Designing a minibinder against acyl carrier protein

The target was acyl carrier protein from Bacillota.

Target sequence: MNQQIEQKVKKLLGEVLGIEDPLNEIRMDSDLIDDLAAESIDFIDIGFRLEKDFNLGKISMSDIFTPYLRDESSHDENKKLKNEKLEELKKYAHIKDDLLDEIERTKNSRALLKVKNLVYFVDWKLSNG

Starting binder sequence: RRRNFSYREFLRRLARLAEMIARRLNGDDVDDDDFEELADEFDPDDIRFAIEVARLLANAQRQ

A model of the two together, with the target as the first chain:
Amino acid sequence: MNQQIEQKVKKLLGEVLGIEDPLNEIRMDSDLIDDLAAESIDFIDIGFRLEKDFNLGKISMSDIFTPYLRDESSHDENKKLKNEKLEELKKYAHIKDDLLDEIERTKNSRALLKVKNLVYFVDWKLSNG
Amino acid sequence: RRRNFSYREFLRRLARLAEMIARRLNGDDVDDDDFEELADEFDPDDIRFAIEVARLLANAQRQ
């Protein structure tokens, strides 16, 4: 189940980003911005395609990536994510323990931009309606 | 039904709106008339989506 969703998400990203062999070129750990060069138009395209291709209903980018990603008020003066925001991330049911552990270890929510977080969100949304 | 000429042109214009919003969120000056003129092309649901993308992009740019 998770592997089928992974493949579908990678294929969707390939269509959005113009990647010819997405199953081989996109990694679960790929960063959507730093590794895959997604821009505003691409995030918009991804959002609309997720709603249509997976029949997810209306989705919110804040539900997937959270409003706390690199927000200045969520970080201390060393650009580390504040502990209270780390605890708030645990309320997001789709953010799996591997991502939470990485974010807690690094104090950097940038891990939420990884392809696997998008896969986790789609998988969770399809399971929980 | 959306009234854009093509899906790609719709995306391009909505992305431009999101980029203008992100610039404002980062404290950059954005012409109010240009912003309002572009924003008037879209339904409220699309504008909300552009705002969410803008927040994502603005925060990512703050290195």

All structures and outcomes described here were computed, and none was measured in an experiment.

The starting binder was the first template, the running best against which a variant was compared. Variant 1 put tryptophan in place of its Arg8, valine in place of Leu14 and isoleucine in place of Ala18, and scored far below it. Leu14, in binder helix 1, had rested against target Ile44 and Phe48. The variant could not be placed reliably, so its contacts offered no explanation.

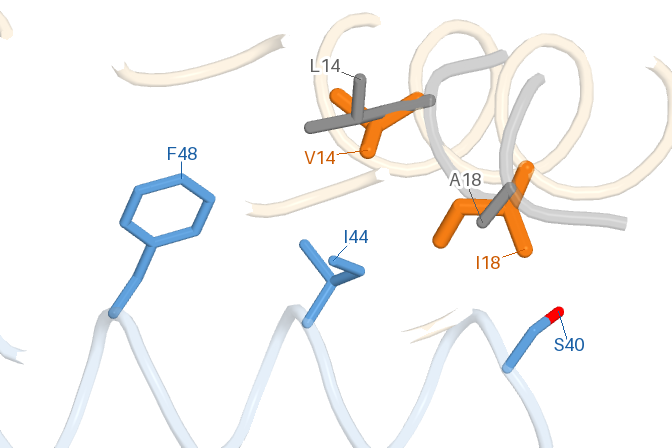
Valine and isoleucine (orange) in place of binder Leu14 and Ala18 (gray), with target Ser40, Ile44 and Phe48 (blue). Here and below, any dashes link polar atoms that lie close in one sampled model; the description keeps to bonds found in a majority of the models.

With tyrosine in place of Arg8 and tryptophan in place of Leu14, computed binding went down sharply. Again no dependable structure emerged. Binder Arg8 had only grazed target Ile41, so disturbing the hydrophobic contacts of Leu14 seemed the likelier cause, although both variants changed both positions.

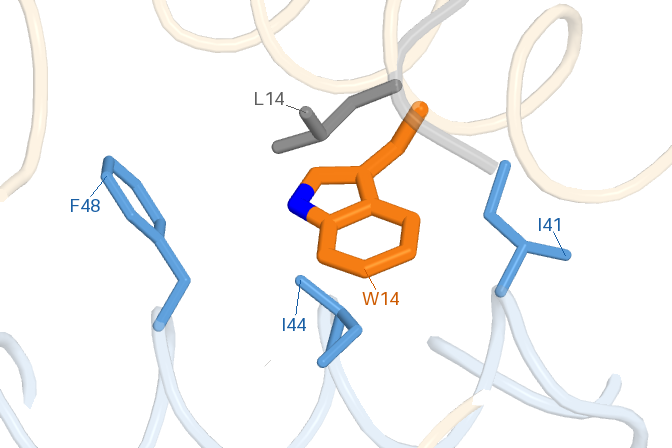
Tryptophan in place of binder Leu14, with target Ile41, Ile44 and Phe48.

Tyrosine in place of Arg62 and alanine in place of Gln63 were predicted to be harmless, scoring about level with the template, which was kept. At the end of binder helix 3, Tyr62 leaned on target Arg70, which the arginine had merely brushed. The terminal Ala63 gained a faint contact with target Arg110.

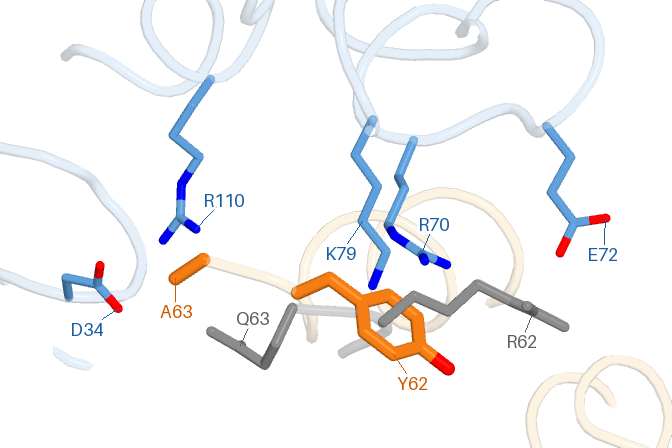
Tyrosine and alanine in place of binder Arg62 and Gln63, with target Arg70, Glu72, Lys79 and Arg110.

Variant 4 carried methionine in place of Leu11 and tryptophan in place of Ala15, a pair expected to hurt greatly. Binder Leu11 had nestled among target Ile41, Ile44, Asp45 and Phe48, and Ala15 against target Ser40 and Ile41. Tryptophan may have been too large for an alanine's space, but there was no trustworthy structure to confirm this.

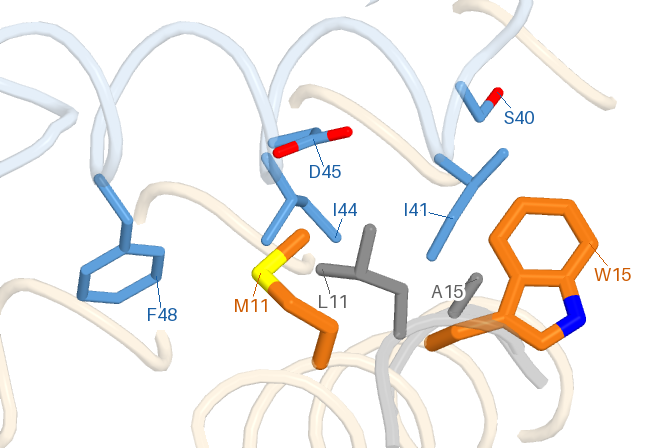
Methionine and tryptophan in place of binder Leu11 and Ala15, with target Ser40, Ile41, Ile44 and Phe48.

Valine in place of both Phe49 and Ala60 was predicted to improve binding, and this variant became the template. In binder helix 3, Val49 kept the ring's contacts with target Ile44 and Phe48 but gave up Gly47 and Met61. Val60 settled against target Ile33, which alanine had scarcely reached. Better hydrophobic fit at either site may have outweighed a lost salt bridge between binder Asp45 and target Lys58.

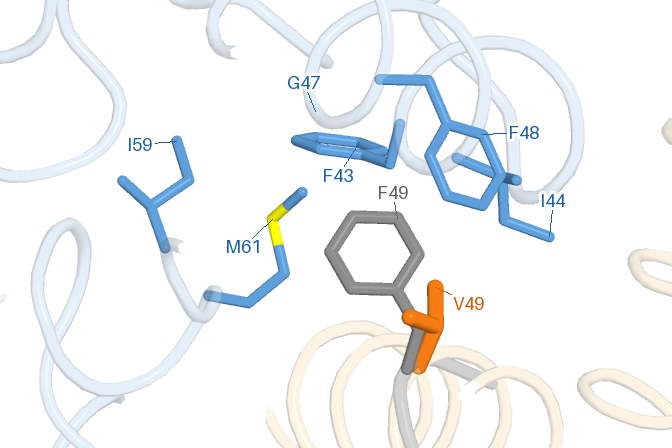
Valine in place of binder Phe49, with target Ile44, Gly47, Phe48 and Met61.

Variant 6, with serine in place of Leu11 and tryptophan in place of Arg62, scored far below the new template. Ser11 hydrogen-bonded to target Asp45, but both it and binder Val49 lost target Ile44 and Phe48. Trp62 met target Glu72 and Lys79, apparently poor compensation for loosening the hydrophobic center of the interface.

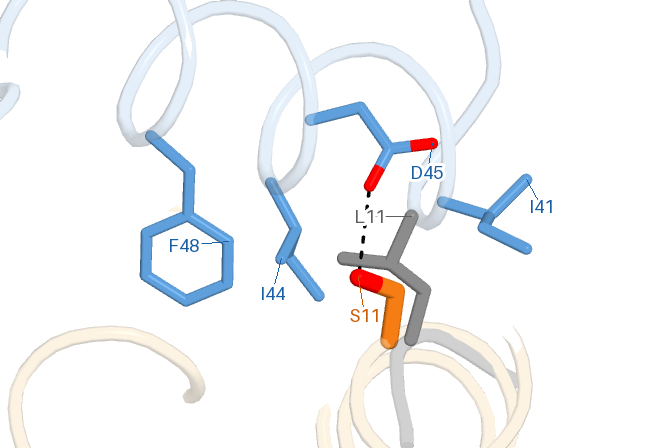
Serine in place of binder Leu11, with target Ile41, Ile44, Asp45 and Phe48.

Phenylalanine in place of Tyr7, isoleucine in place of Phe10 and glutamine in place of Glu52 were together predicted to be very harmful. Lacking a hydroxyl, Phe7 lost the hydrogen bond to target Asp45 and lay against target Phe48, which Ile10 no longer reached. Gln52 kept the glutamate's contacts and added a hydrogen bond to target Ser60, so suspicion fell more on the helix 1 mutations.

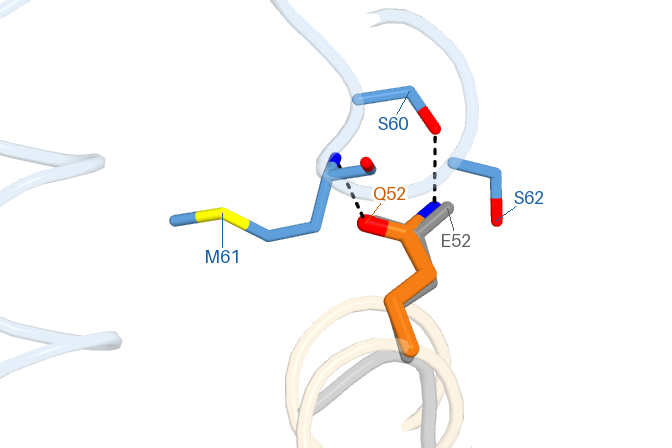
Glutamine in place of binder Glu52, with target Ser60, Met61 and Ser62.

Variant 8 had alanine in place of Arg48, phenylalanine in place of Val49 and proline in place of Arg62, and computed binding went down. Phe49 recovered target Gly47 and Met61, so touching more residues did not ensure a gain. The light contacts of both arginines vanished, as did the template's salt bridge from binder Arg8 to target Asp45. Proline might also have frayed the helix end.

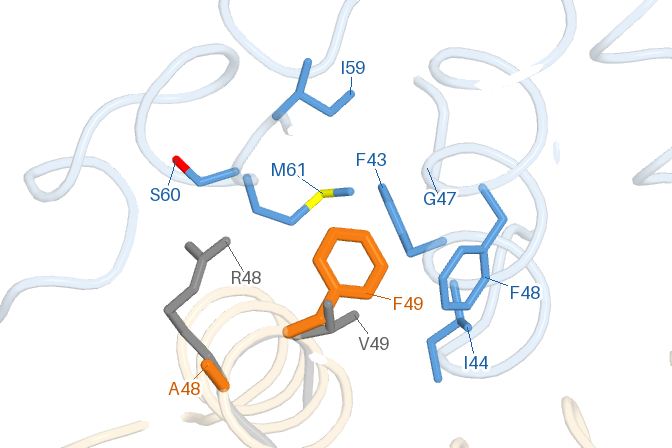
Phenylalanine and alanine in place of binder Val49 and Arg48, with target Ile44, Gly47, Phe48 and Met61.

Leucine in place of Phe10, glutamate in place of Arg12 and isoleucine in place of Leu56 were predicted to impair binding. Leu10 only skimmed target Phe48, while Glu12 moved against target Ile41. Ile56 kept target Phe43 and Phe65 and exchanged Leu69 for Met61. Losing the aromatic pairing at Phe48 was one plausible cost, and binder Arg48 approaching the similarly charged target Lys58 was another.

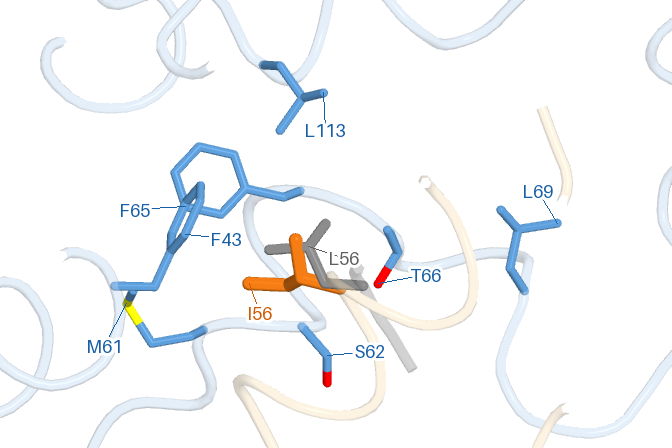
Isoleucine in place of binder Leu56, with target Phe43, Met61, Phe65 and Leu69.

Variant 10 combined valine in place of Leu14, methionine in place of Arg48 and tyrosine in place of Glu52, and scored far below the template. The shorter Val14 held target Ile44 but lost Phe48, and Met48 found no lasting partner. Tyr52 hydrogen-bonded to the target backbone at Met61 and Phe65, yet binder Val53 and Leu57 both came off target Phe43. The lost hydrophobic packing probably mattered more.

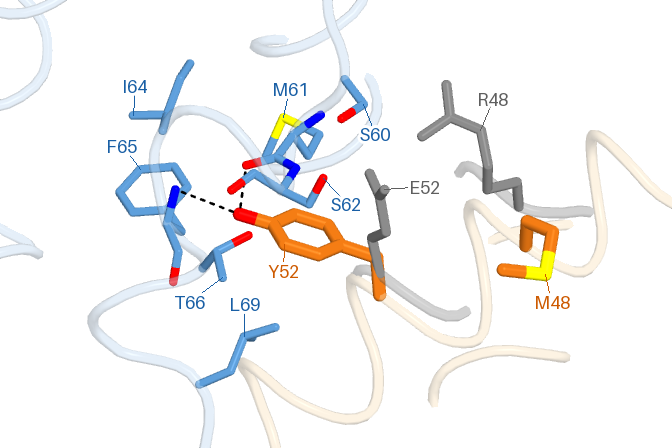
Tyrosine and methionine in place of binder Glu52 and Arg48, with target Met61, Ser62, Phe65 and Leu69.

Glutamine in place of Phe10 with phenylalanine in place of Glu52 was expected to hurt. The polar Gln10 let go of target Phe48. Phe52 lay across target Met61, Ser62 and Phe65, but its ring could not reproduce the glutamate's hydrogen bond to the Met61 backbone. Either loss could have explained the decline.

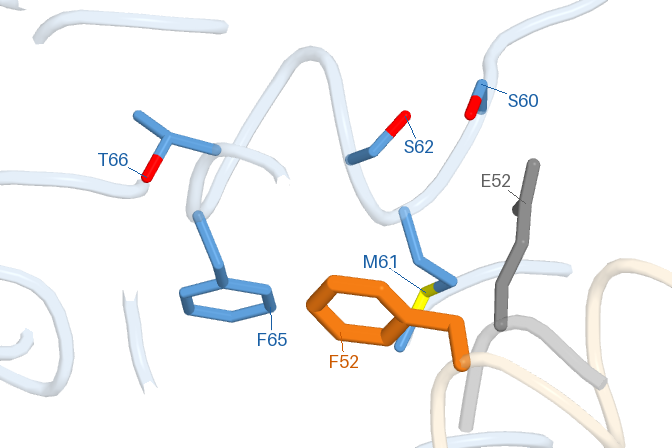
Phenylalanine in place of binder Glu52, with target Ser60, Met61, Ser62 and Phe65.

With phenylalanine in place of Leu14, tyrosine in place of Glu52 and aspartate in place of Asn59, computed binding went down steeply. Leu14 had covered target Ile44 and Phe48, Glu52 had engaged target Ser60 and Met61, and Asn59 had hovered near target Arg70 and Asp71. The new arrangement was too uncertain to show which mutation mattered.

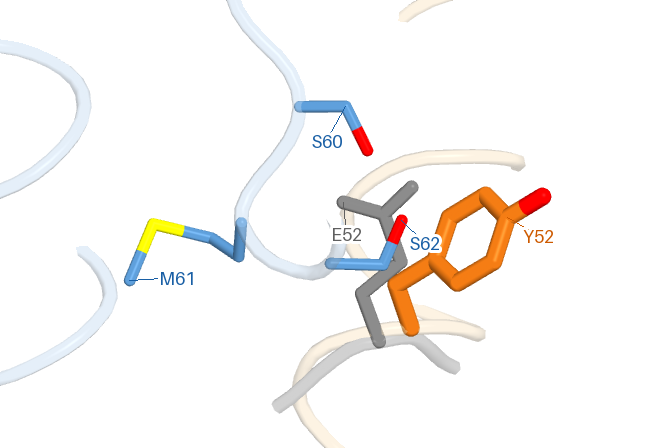
Tyrosine in place of binder Glu52, with target Ser60, Met61 and Ser62.

Variant 13 put arginine in place of Leu11 and glycine in place of Arg62, which was predicted to impair binding severely. Arg11 formed a salt bridge with target Asp45 but abandoned Ile44 and Phe48, while binder Arg8 lost its own bridge and Gly62 made no stable contact. As with serine, a polar bond seemed no substitute for leucine's packing.

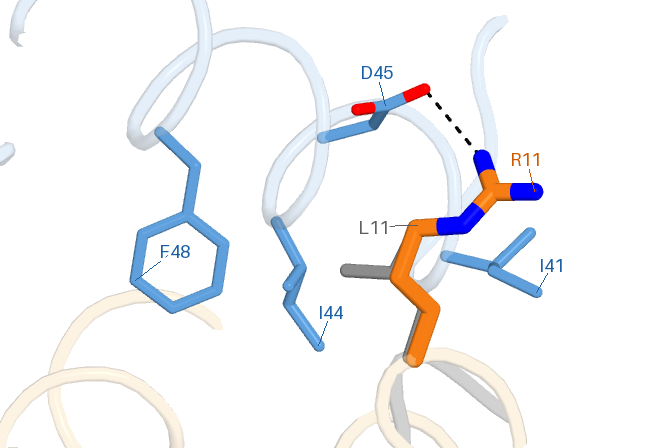
Arginine in place of binder Leu11, with target Ile41, Ile44, Asp45 and Phe48.

A variant with methionine in place of Leu11 and threonine in place of Leu57 scored below the template. Met11 retained all the leucine's partners, perhaps why the drop was smaller than with serine or arginine. However, binder Val49 separated from target Ile44 and Phe48, and the smaller Thr57 kept target Phe43 but lost Ser40.

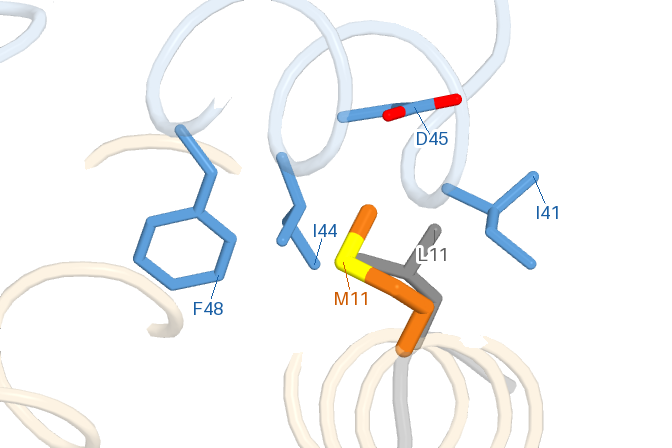
Methionine in place of binder Leu11, with target Ile41, Ile44, Asp45 and Phe48.

Threonine in place of Ala15, phenylalanine in place of Arg62 and lysine in place of Gln63 were predicted to be harmful. Thr15 kept the alanine's partners, Phe62 turned toward target Ile33 and Glu39, and Lys63 stayed free. These contacts did not explain the result, though elsewhere binder Val49 lost target Ile44 and binder Glu52 lost its packing against target Met61.

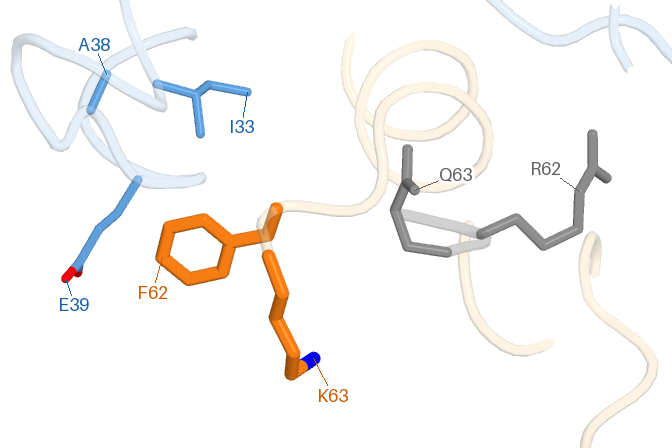
Phenylalanine and lysine in place of binder Arg62 and Gln63, with target Ile33, Ala38 and Glu39, the old binder overlaid on the new pose.

Variant 16 had serine in place of Glu19 and alanine in place of Val49, and computed binding went down. Both replacements appeared too short to reach the target. Ser19 gave up a hydrogen bond to target Ser40, and Ala49 withdrew from target Ile44 and Phe48.

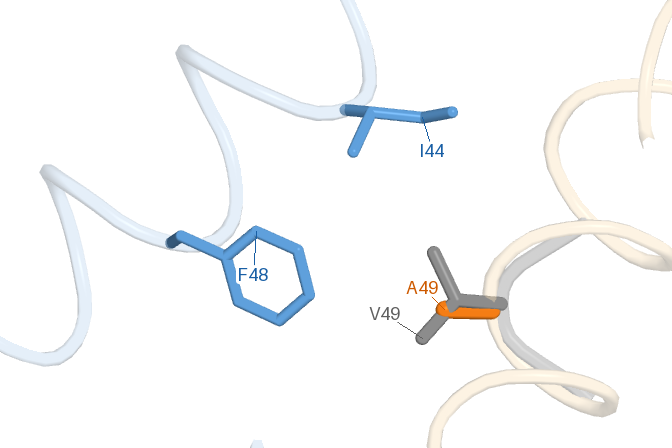
Alanine in place of binder Val49, with target Ile44 and Phe48.

Isoleucine in place of Ala15 and lysine in place of Asn59 were expected to hurt badly. With no reliable placement of the binder, the reasons remained guesses. Branched Ile15 may have crowded target Ser40 and Ile41, or Lys59 may have been repelled by target Arg70.

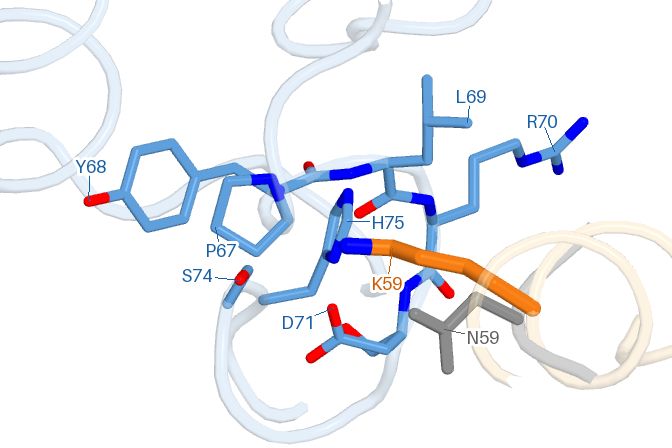
Lysine in place of binder Asn59, with target Leu69, Arg70 and Asp71, the variant overlaid on the template's pose.

Isoleucine in place of Leu56, phenylalanine in place of Leu57 and tryptophan in place of Asn59 were predicted to be helpful, and all three entered the template. Ile56 added target Met61 to Phe43, Phe65 and Leu69, while Phe57 added target Ile33 and Glu39 to Ser40 and Phe43. Where asparagine had made only glancing contact, Trp59 hydrogen-bonded to the backbone of target Leu69 and lay against Leu69, Arg70, His75 and Arg110. Its broad ring plausibly suited the flat arginine and histidine groups, but no single mutation could be credited.

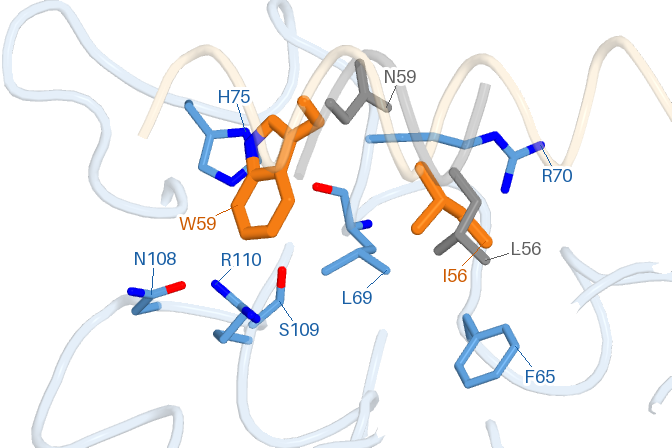
Isoleucine and tryptophan in place of binder Leu56 and Asn59, with target Phe65, Leu69, Arg70, His75 and Arg110.

Variant 19, with alanine in place of Val49 and asparagine in place of Ile56, scored far below this template. Ala49 lost target Ile44, Asn56 no longer sat against target Phe43, Met61, Phe65 and Leu69, and the binder shifted. A polar amide was probably ill suited to that hydrophobic patch, although the alanine may have contributed.

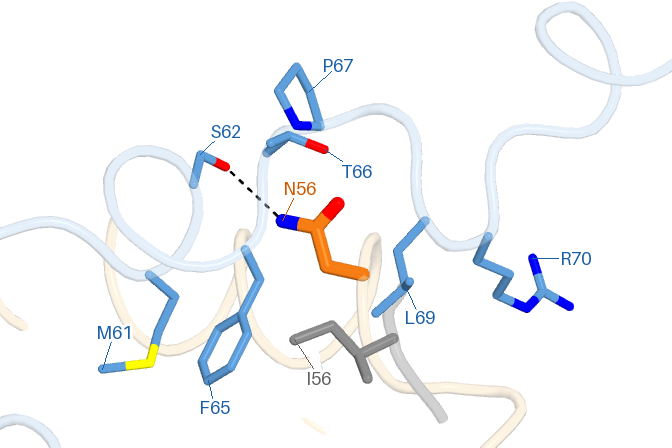
Asparagine in place of binder Ile56, with target Met61, Phe65 and Leu69.

The best design overall was variant 18, which carried Val49, Ile56, Phe57, Trp59 and Val60. It scored far above the starting binder, and its interface was predicted with confidence.

Final binder sequence: RRRNFSYREFLRRLARLAEMIARRLNGDDVDDDDFEELADEFDPDDIRVAIEVARIFAWVQRQ

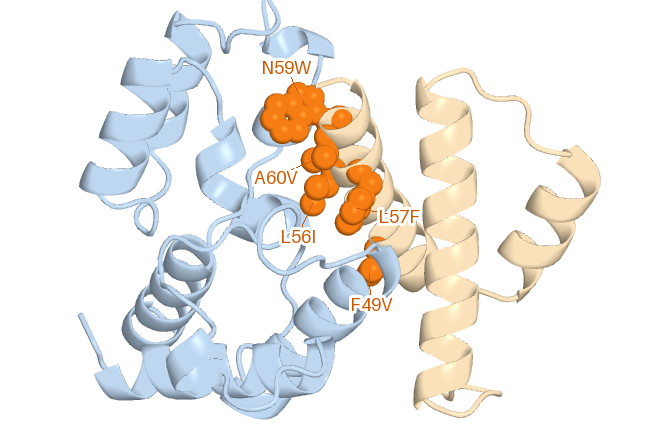
The final complex, with the target pale blue, the binder pale orange and side chains that differ from the start as orange spheres.

The predictions favored a binder that covered the target's hydrophobic surface with two helices. On helix 1, they favored Leu11 and Leu14 over target Ile44 and its neighbors, aromatic Phe10 against target Phe48, a Tyr7 hydroxyl for target Asp45, and small Ala15 beside target Ser40 and Ile41.

On helix 3, they favored aliphatic Val49, Val53 and Ile56 across target Phe43, Ile44, Met61, Phe65 and Leu69, with Glu52 accepting a hydrogen bond from the target backbone. Further along, hydrophobic Phe57 and Val60 reached target Ile33, and a large aromatic, Trp59, met target Arg70, His75 and Arg110. Because mutations came in groups, each preference remained an inference.

The changes to avoid, by these predictions, were polar residues at binder positions 11 and 56, extra bulk at 15, alanine at 49, aromatic rings at 52, and replacements of Phe10 or Leu14. New polar bonds or contacts at the binder's tail did not make up for lost packing around target Phe43, Ile44 and Phe48.